Student: The target is the MIP18 family-like domain-containing protein from Eremococcus coleocola: MEEKEYGIVWKDRAVSLREDFVNQLYRVIDPELGIDIVNLGLVYEIGLDDKGLCTMLMTLTTPGCPLVDYLENDIRYVLSEIDEIEALDFQLTFQPMWTMDRISRFGKIALGVAD

The starting minibinder is: SARYAFNELKLLIMIYTKAKEYYRDSIRELRDMIRSGRYSREELRRAAHMVRAQAANVKNLKRQVVAAYRRWVAAVEAEARQ

Predicted complex (target, then binder):
């Protein structure tokens, strides 16, 4: 099963848990722009299979950022609150490349772009 | 509005500038890794892959900066005709 919400493609068991995921991921702040990774549009896909393997596919606005390891550690920390997750397969991709239209309206307000 | 378009342009320029800095640093690091002779073929391949991804992203962000600049100019011209 697959749905799209929050700019994220949700797969399998993650569909029914989207609010639990998003509530945790709002706590993860991009160190370059200072807003959460959901409103910044960095998360492309989240899946959760029958065995509790969570696959998270995301990007960065600037590949090569030296703080990416801290970002991954923050993600692992906040997702530990979701009991259904037995393991996390964190995948970083630049296909497709991030574009600014992925920033939510709320994110643009927080960044001082929109009123 | 012209203000909104300008703010988008400013944000993209900041991100683009950071991406160019990281790209320059990664090129220098890759050159140092090669010169040192202390890194495996696999380690060098991974570093080169990241440099290629960064080069592609610099181009991606430059396209977005150019597009944002054009939107800003169009918005300024539209407001001047009011």
């Amino acid at each position: 099963m697959e749905e799209k919400e929050y700019g994220i493609v949700w797969k399998d068991r993650a569909v029914s848990l989207r609010e639990d995921f998003v509530n945790q991921l709002y706590r993860v702040i991009d160190p370059e722009l200072g807003i959460d990774i959901v409103n910044l549009g960095l998360v492309y896909e989240i899946g959760l299979d029958d065995k509790g393997l969570c696959t998270m596919l995301m990007t960065l606005t600037t590949p090569g950022c030296p703080l990416v390891d801290y970002l991954e550690n923050d993600i692992r920390y906040v997702l530990s609150e979701i009991d259904e997750i037995e393991a996390l397969d964190f995948q970083l991709t630049f296909q497709p490349m991030w574009t600014m239209d992925r920033i939510s309206r709320f994110g643009k307000i927080a960044l001082g772009v929109a009123d | 509005s012209a203000r909104y378009a300008f703010n988008e342009l400013k944000l993209l320029i900041m991100i683009y500038t950071k991406a160019k800095e990281y790209y320059r640093d990664s090129i220098r690091e890759l050159r140092d890794m090669i010169r040192s002779g202390r890194y495996s073929r696999e380690e060098l391949r991974r570093a080169a892959h990241m440099v290629r991804a960064q080069a592609a992203n610099v181009k991606n962000l430059k396209r977005q900066v150019v597009a944002a600049y054009r939107r800003w100019v169009a918005a300024v011209e539209a407001e001047a005709r009011q």

Tutor: All structures and binding outcomes here are computed predictions, not measurements.

Student: Is the first round, K to T at position 18 with M to I at position 50, beneficial, detrimental or neutral?

Tutor: Detrimental, by prediction. Binder position 18, on helix 1, only grazes the target either way. On helix 2, M50 rests against target P63 and F94, whereas I50 finds no lasting contact. That loss may matter, though the mutations come together.

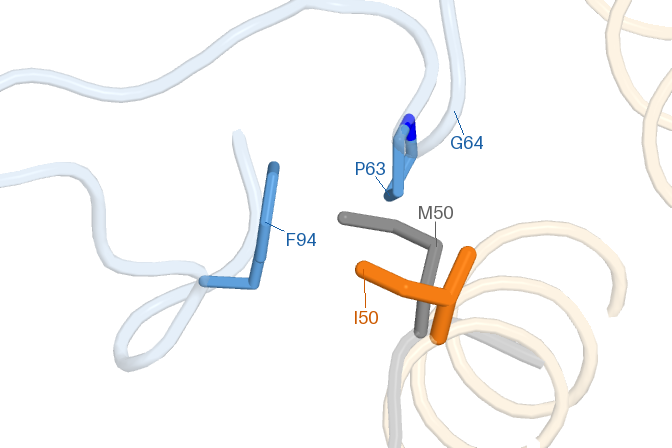
M to I at position 50 near target P63, G64 and F94, with the old side chain gray, the new orange and target residues blue. Dashes in these pictures mark polar contacts in a single prediction; the text counts only contacts that most of the models share.

Student: Would L to W at position 12 with Y to H at position 22 bind better or worse?

Tutor: Far worse, as modelled, with no reliable placement of the binder. Originally, its L12 touches target M100, while its Y22 hydrogen-bonds to target E32 and covers T62, G64, C65 and P66. Either mutation could be responsible.

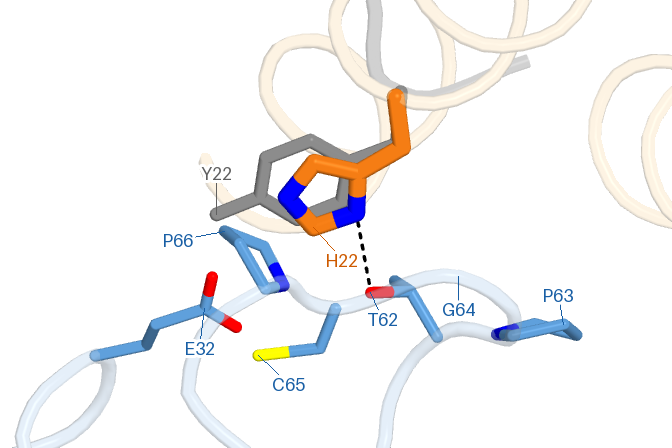
Y to H at position 22 near target E32 and T62 through P66.

Student: Does L to M at position 12 with Q to L at position 64 sacrifice binding strength?

Tutor: Yes, predicted strength falls sharply. Binder M12 still meets target M100. Binder L64 still touches target T99, but cannot make glutamine's hydrogen bonds to the backbone of W98 and M100, a plausible cost.

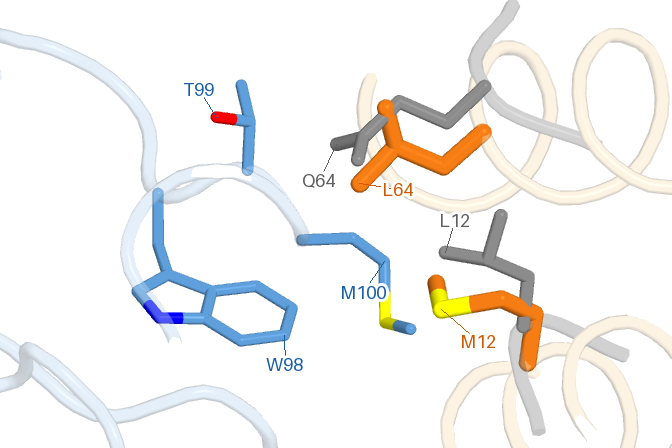
Q to L at position 64 and L to M at position 12 near target W98, T99 and M100.

Student: Is the variant with S to G at position 26 tighter or looser?

Tutor: Tighter in the prediction, so it becomes the current lead. Neither residue steadily touches the target. Binder M50 gains contact with target G64, but any effect appears indirect.

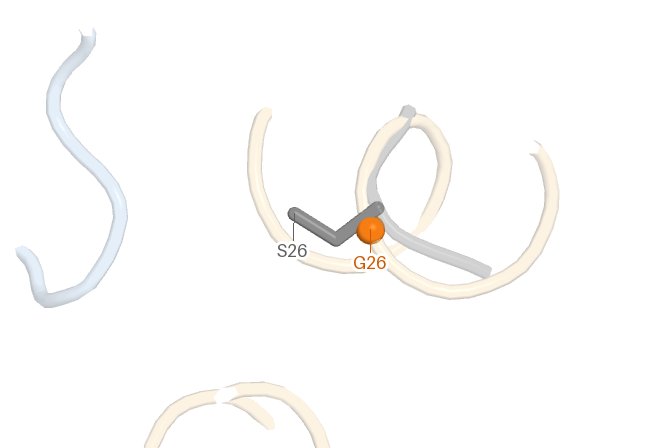
S to G at position 26, with no target residue close enough to draw.

Student: With E to I at position 8 and N to G at position 60, would the binder hold more firmly?

Tutor: No, it is expected to hold less firmly. Binder I8 keeps the contacts with target M100 and V113, but G60 gives up touching target M97 and hydrogen-bonding to the W98 backbone. Binder Q64 loses its backbone bonds too. Glycine may also loosen the helix.

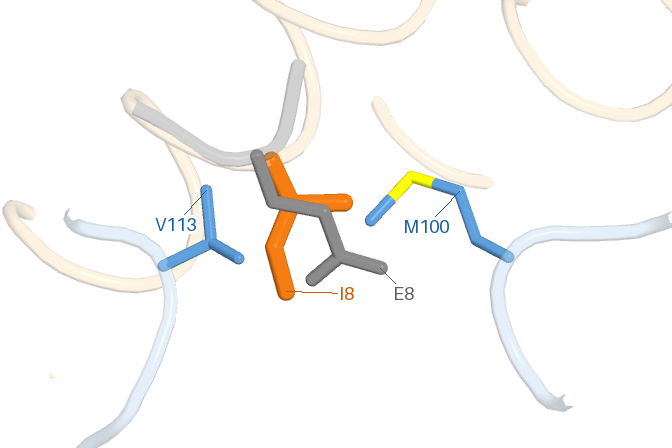
E to I at position 8 near target M100 and V113.

Student: Does A to L at position 19 leave affinity intact?

Tutor: No, computed affinity drops steeply. Alanine just brushes target T62; leucine presses against it, and binder N57 loses its hydrogen bond to the target's T61 backbone. The extra bulk probably crowds this loop.

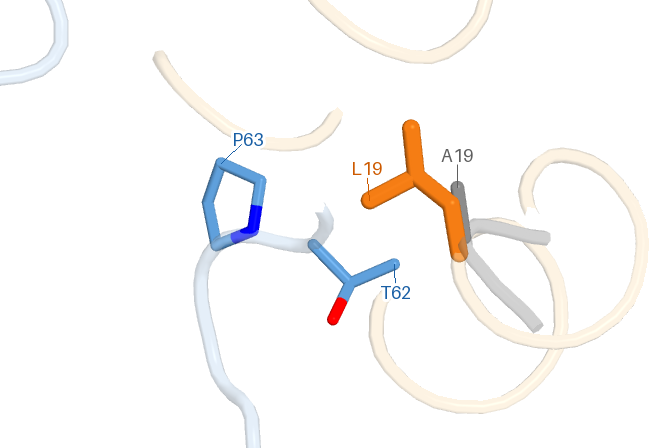
A to L at position 19 near target T62 and P63.

Student: How would you label M to F at position 50?

Tutor: Neutral, by prediction, so the current lead stays. Both side chains reach target P63, G64 and F94, suggesting that a ring can substitute for a long hydrophobic chain here.

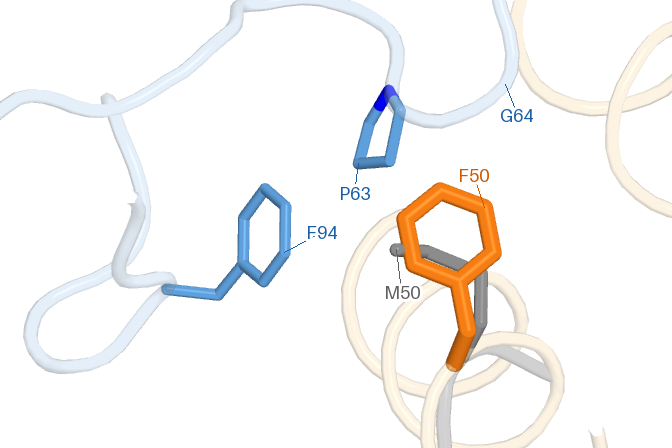
M to F at position 50 near target P63, G64 and F94.

Student: Would Y to L at position 4 with I to W at position 15 bind better or worse?

Tutor: Neither; modelled binding is about the same, and the pair is dropped. Binder L4 keeps target V113 and A114. Binder W15 adds target T61 and M100 to isoleucine's L33 and W98, but losses elsewhere, including binder Y22's hydrogen bond to target E32, may offset that.

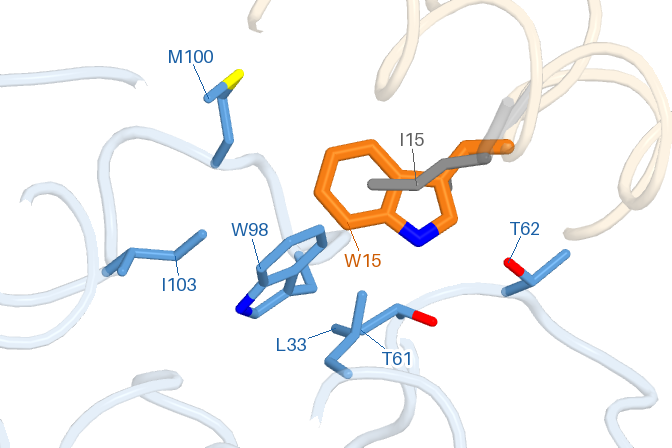
I to W at position 15 near target L33, T61, W98 and M100.

Student: Does L to W at position 12 alone sacrifice strength?

Tutor: Yes, a large loss is predicted. Tryptophan touches target M100 just as leucine does, while binder N7 and E8 lose target V113, and binder I15 loses target L33. The big ring seems to push its neighbours out of register.

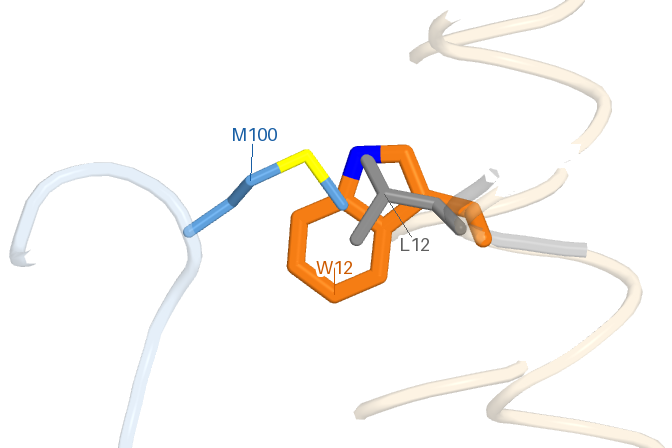
L to W at position 12 near target M100.

Student: Is binding tighter or looser with I to F at position 15 and A to F at position 19?

Tutor: Far looser, as computed, and no trustworthy arrangement emerges. In the current lead, I15 sits against target L33 and W98, and A19 beside target T62. Since leucine alone at position 19 fares badly, crowding there is the likelier cause.

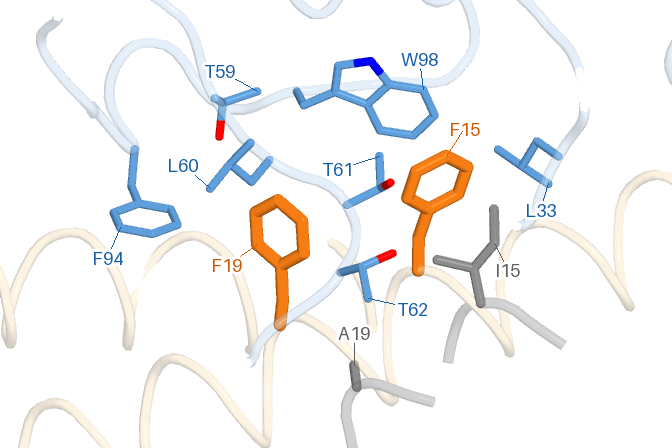
I to F at position 15 and A to F at position 19 near target L33, T61, T62 and W98.

Student: Would Y to F at position 22 with N to Y at position 57 give a firmer hold?

Tutor: No, the predicted hold is much weaker. Binder F22 lacks the hydroxyl that bonds to target E32, and also loses target P66. Binder Y57 keeps asparagine's bond to the target's T61 backbone and its contacts with P63 and M97. The missing hydroxyl, the added bulk or both could be responsible.

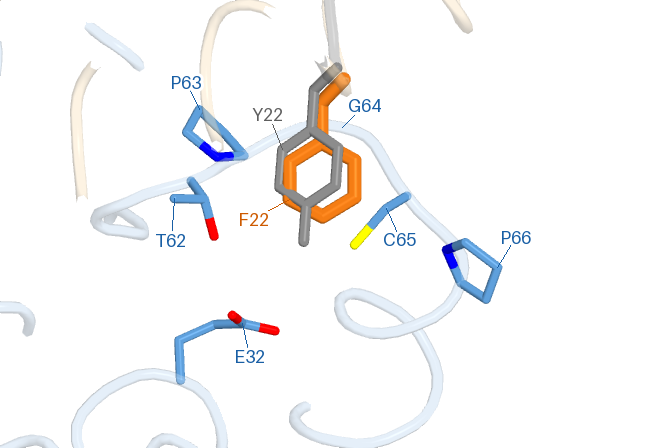
Y to F at position 22 near target E32, T62, C65 and P66.

Student: Does Y to L at position 4 with N to V at position 57 leave affinity intact?

Tutor: No, predicted affinity actually increases, and both join the current lead. Binder L4 adds target D115 to V113 and A114. Binder V57 gives up target M97 and the T61 hydrogen bond, but keeps P63 and gains F94. A compact hydrophobic residue may suit those nonpolar rings, though neither mutation is tested alone.

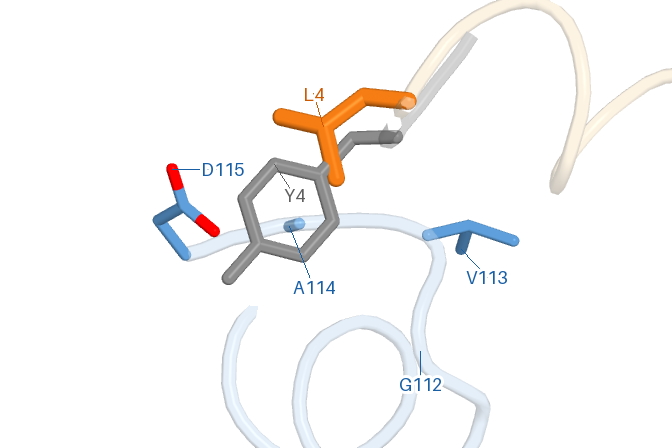
Y to L at position 4 near target V113, A114 and D115.

Student: Is M to R at position 14 with K to I at position 18 beneficial, detrimental or neutral?

Tutor: Beneficial, as modelled, and both are carried forward. Binder M14 only skims target L33, whereas R14 hydrogen-bonds to the backbone of target E32. Binder I18 forfeits lysine's salt bridge with E32 but lies against both E32 and target T62. Together, the gains apparently outweigh the lost charge pair.

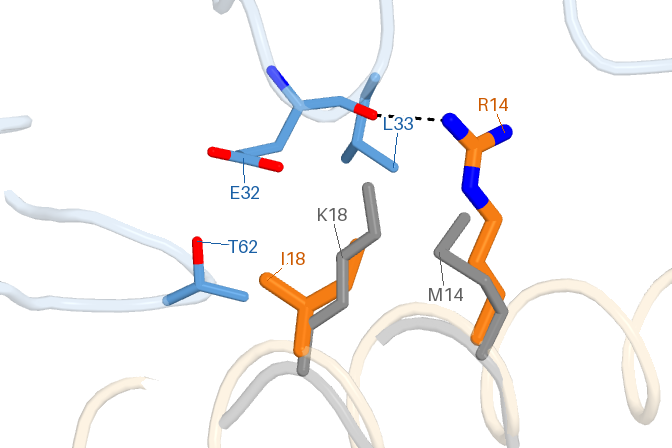
K to I at position 18 and M to R at position 14 near target E32, L33 and T62.

Student: Would R to G at position 14 bind better or worse than the current lead?

Tutor: Worse, by prediction. Glycine loses the bond to the target's E32 backbone and makes no stable contact. That suggests arginine contributes, although glycine's flexibility may also hurt.

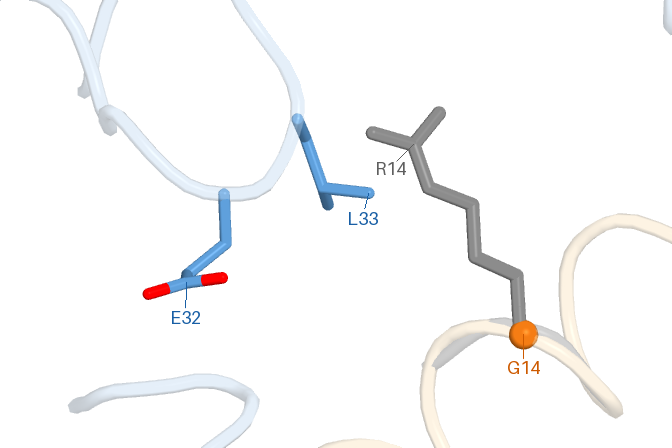
R to G at position 14 near target E32 and L33.

Student: Does R to E at position 3 with L to V at position 11 sacrifice strength?

Tutor: Yes, computed strength falls. The shorter binder V11 keeps target M100 and L111 but misses V113. Binder E3 loses arginine's glancing contact with target D115 and might repel that acidic residue. Either could contribute.

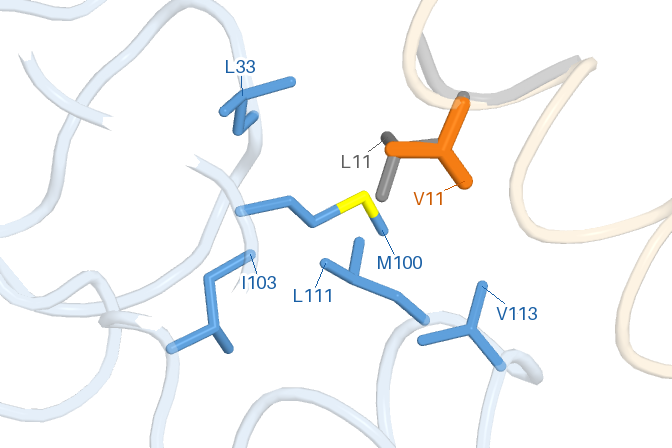
L to V at position 11 near target M100, L111 and V113.

Student: Is M to I at position 50, by itself, tighter or looser?

Tutor: Looser in the prediction. Methionine now touches target P63, G64 and C65; isoleucine misses P63, and binder I15 loses target T61. Since phenylalanine is tolerated earlier, reach seems to matter beyond hydrophobicity alone.

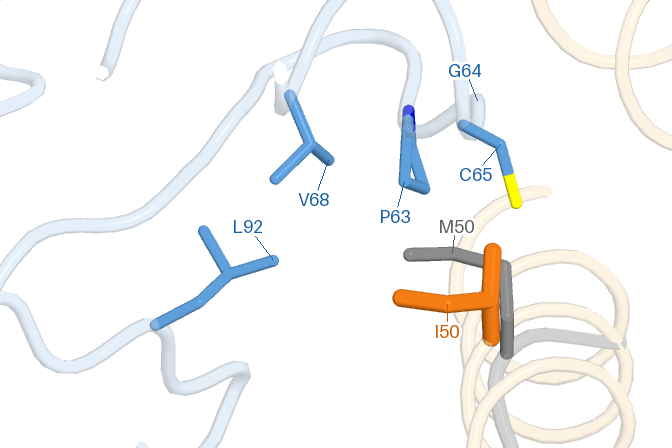
M to I at position 50 near target P63, G64 and C65.

Student: With R to H at position 14, would the binder hold more firmly?

Tutor: No, less firmly, as modelled. Histidine merely grazes target E32 and L33, probably too short to make arginine's backbone hydrogen bond. Binder Y22 also loses target L67.

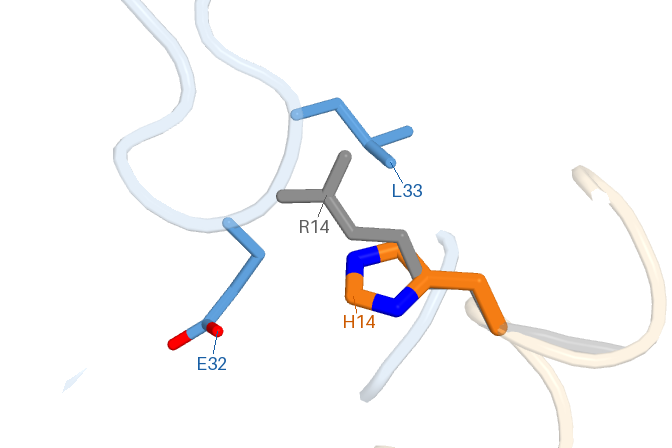
R to H at position 14 near target E32 and L33.

Student: Which design is best overall?

Tutor: The current lead, predicted to bind far better than the start, with a confidently modelled interface. It carries Y to L at position 4, M to R at position 14, K to I at position 18, S to G at position 26 and N to V at position 57.

Its sequence is: SARLAFNELKLLIRIYTIAKEYYRDGIRELRDMIRSGRYSREELRRAAHMVRAQAAVVKNLKRQVVAAYRRWVAAVEAEARQ

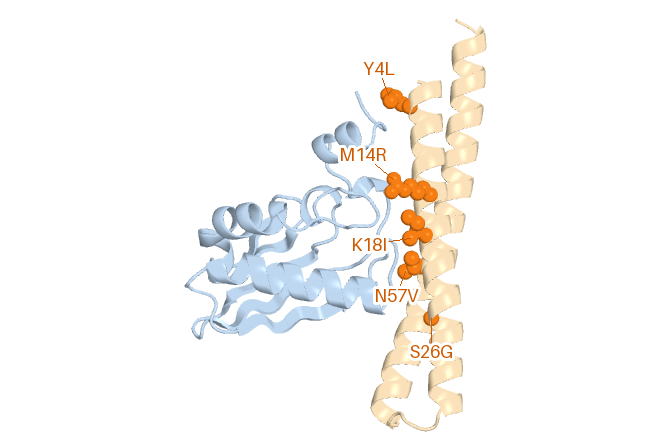
The final complex, with the target pale blue, the binder pale orange and side chains that differ from the start as orange spheres.

Student: What does this target want from a binder?

Tutor: The predictions favor well-sized hydrophobic side chains combined with hydrogen bonds, mostly to the target's backbone. On helix 1, binder L4, L11, L12 and I15 cover the nonpolar surface formed by target L33, W98, M100, L111 and V113. Around target E32, they favor binder R14 reaching the backbone, I18 lying alongside and Y22 offering its hydroxyl. Away from the contacts, binder G26 helps for unclear reasons.

On helix 2, they favor methionine or phenylalanine at position 50 and, paired with L4, valine at position 57, all near target P63. Binder N60 and Q64 supply amides along target M97 through M100, with Q64 bonding to the backbone.

They argue against tryptophan at binder position 12, bulk at 19, isoleucine at 50, and glycine or histidine at 14. Shortening binder L11 or replacing Y22, N60 or Q64 also looks unfavorable, though that evidence comes only from paired mutations.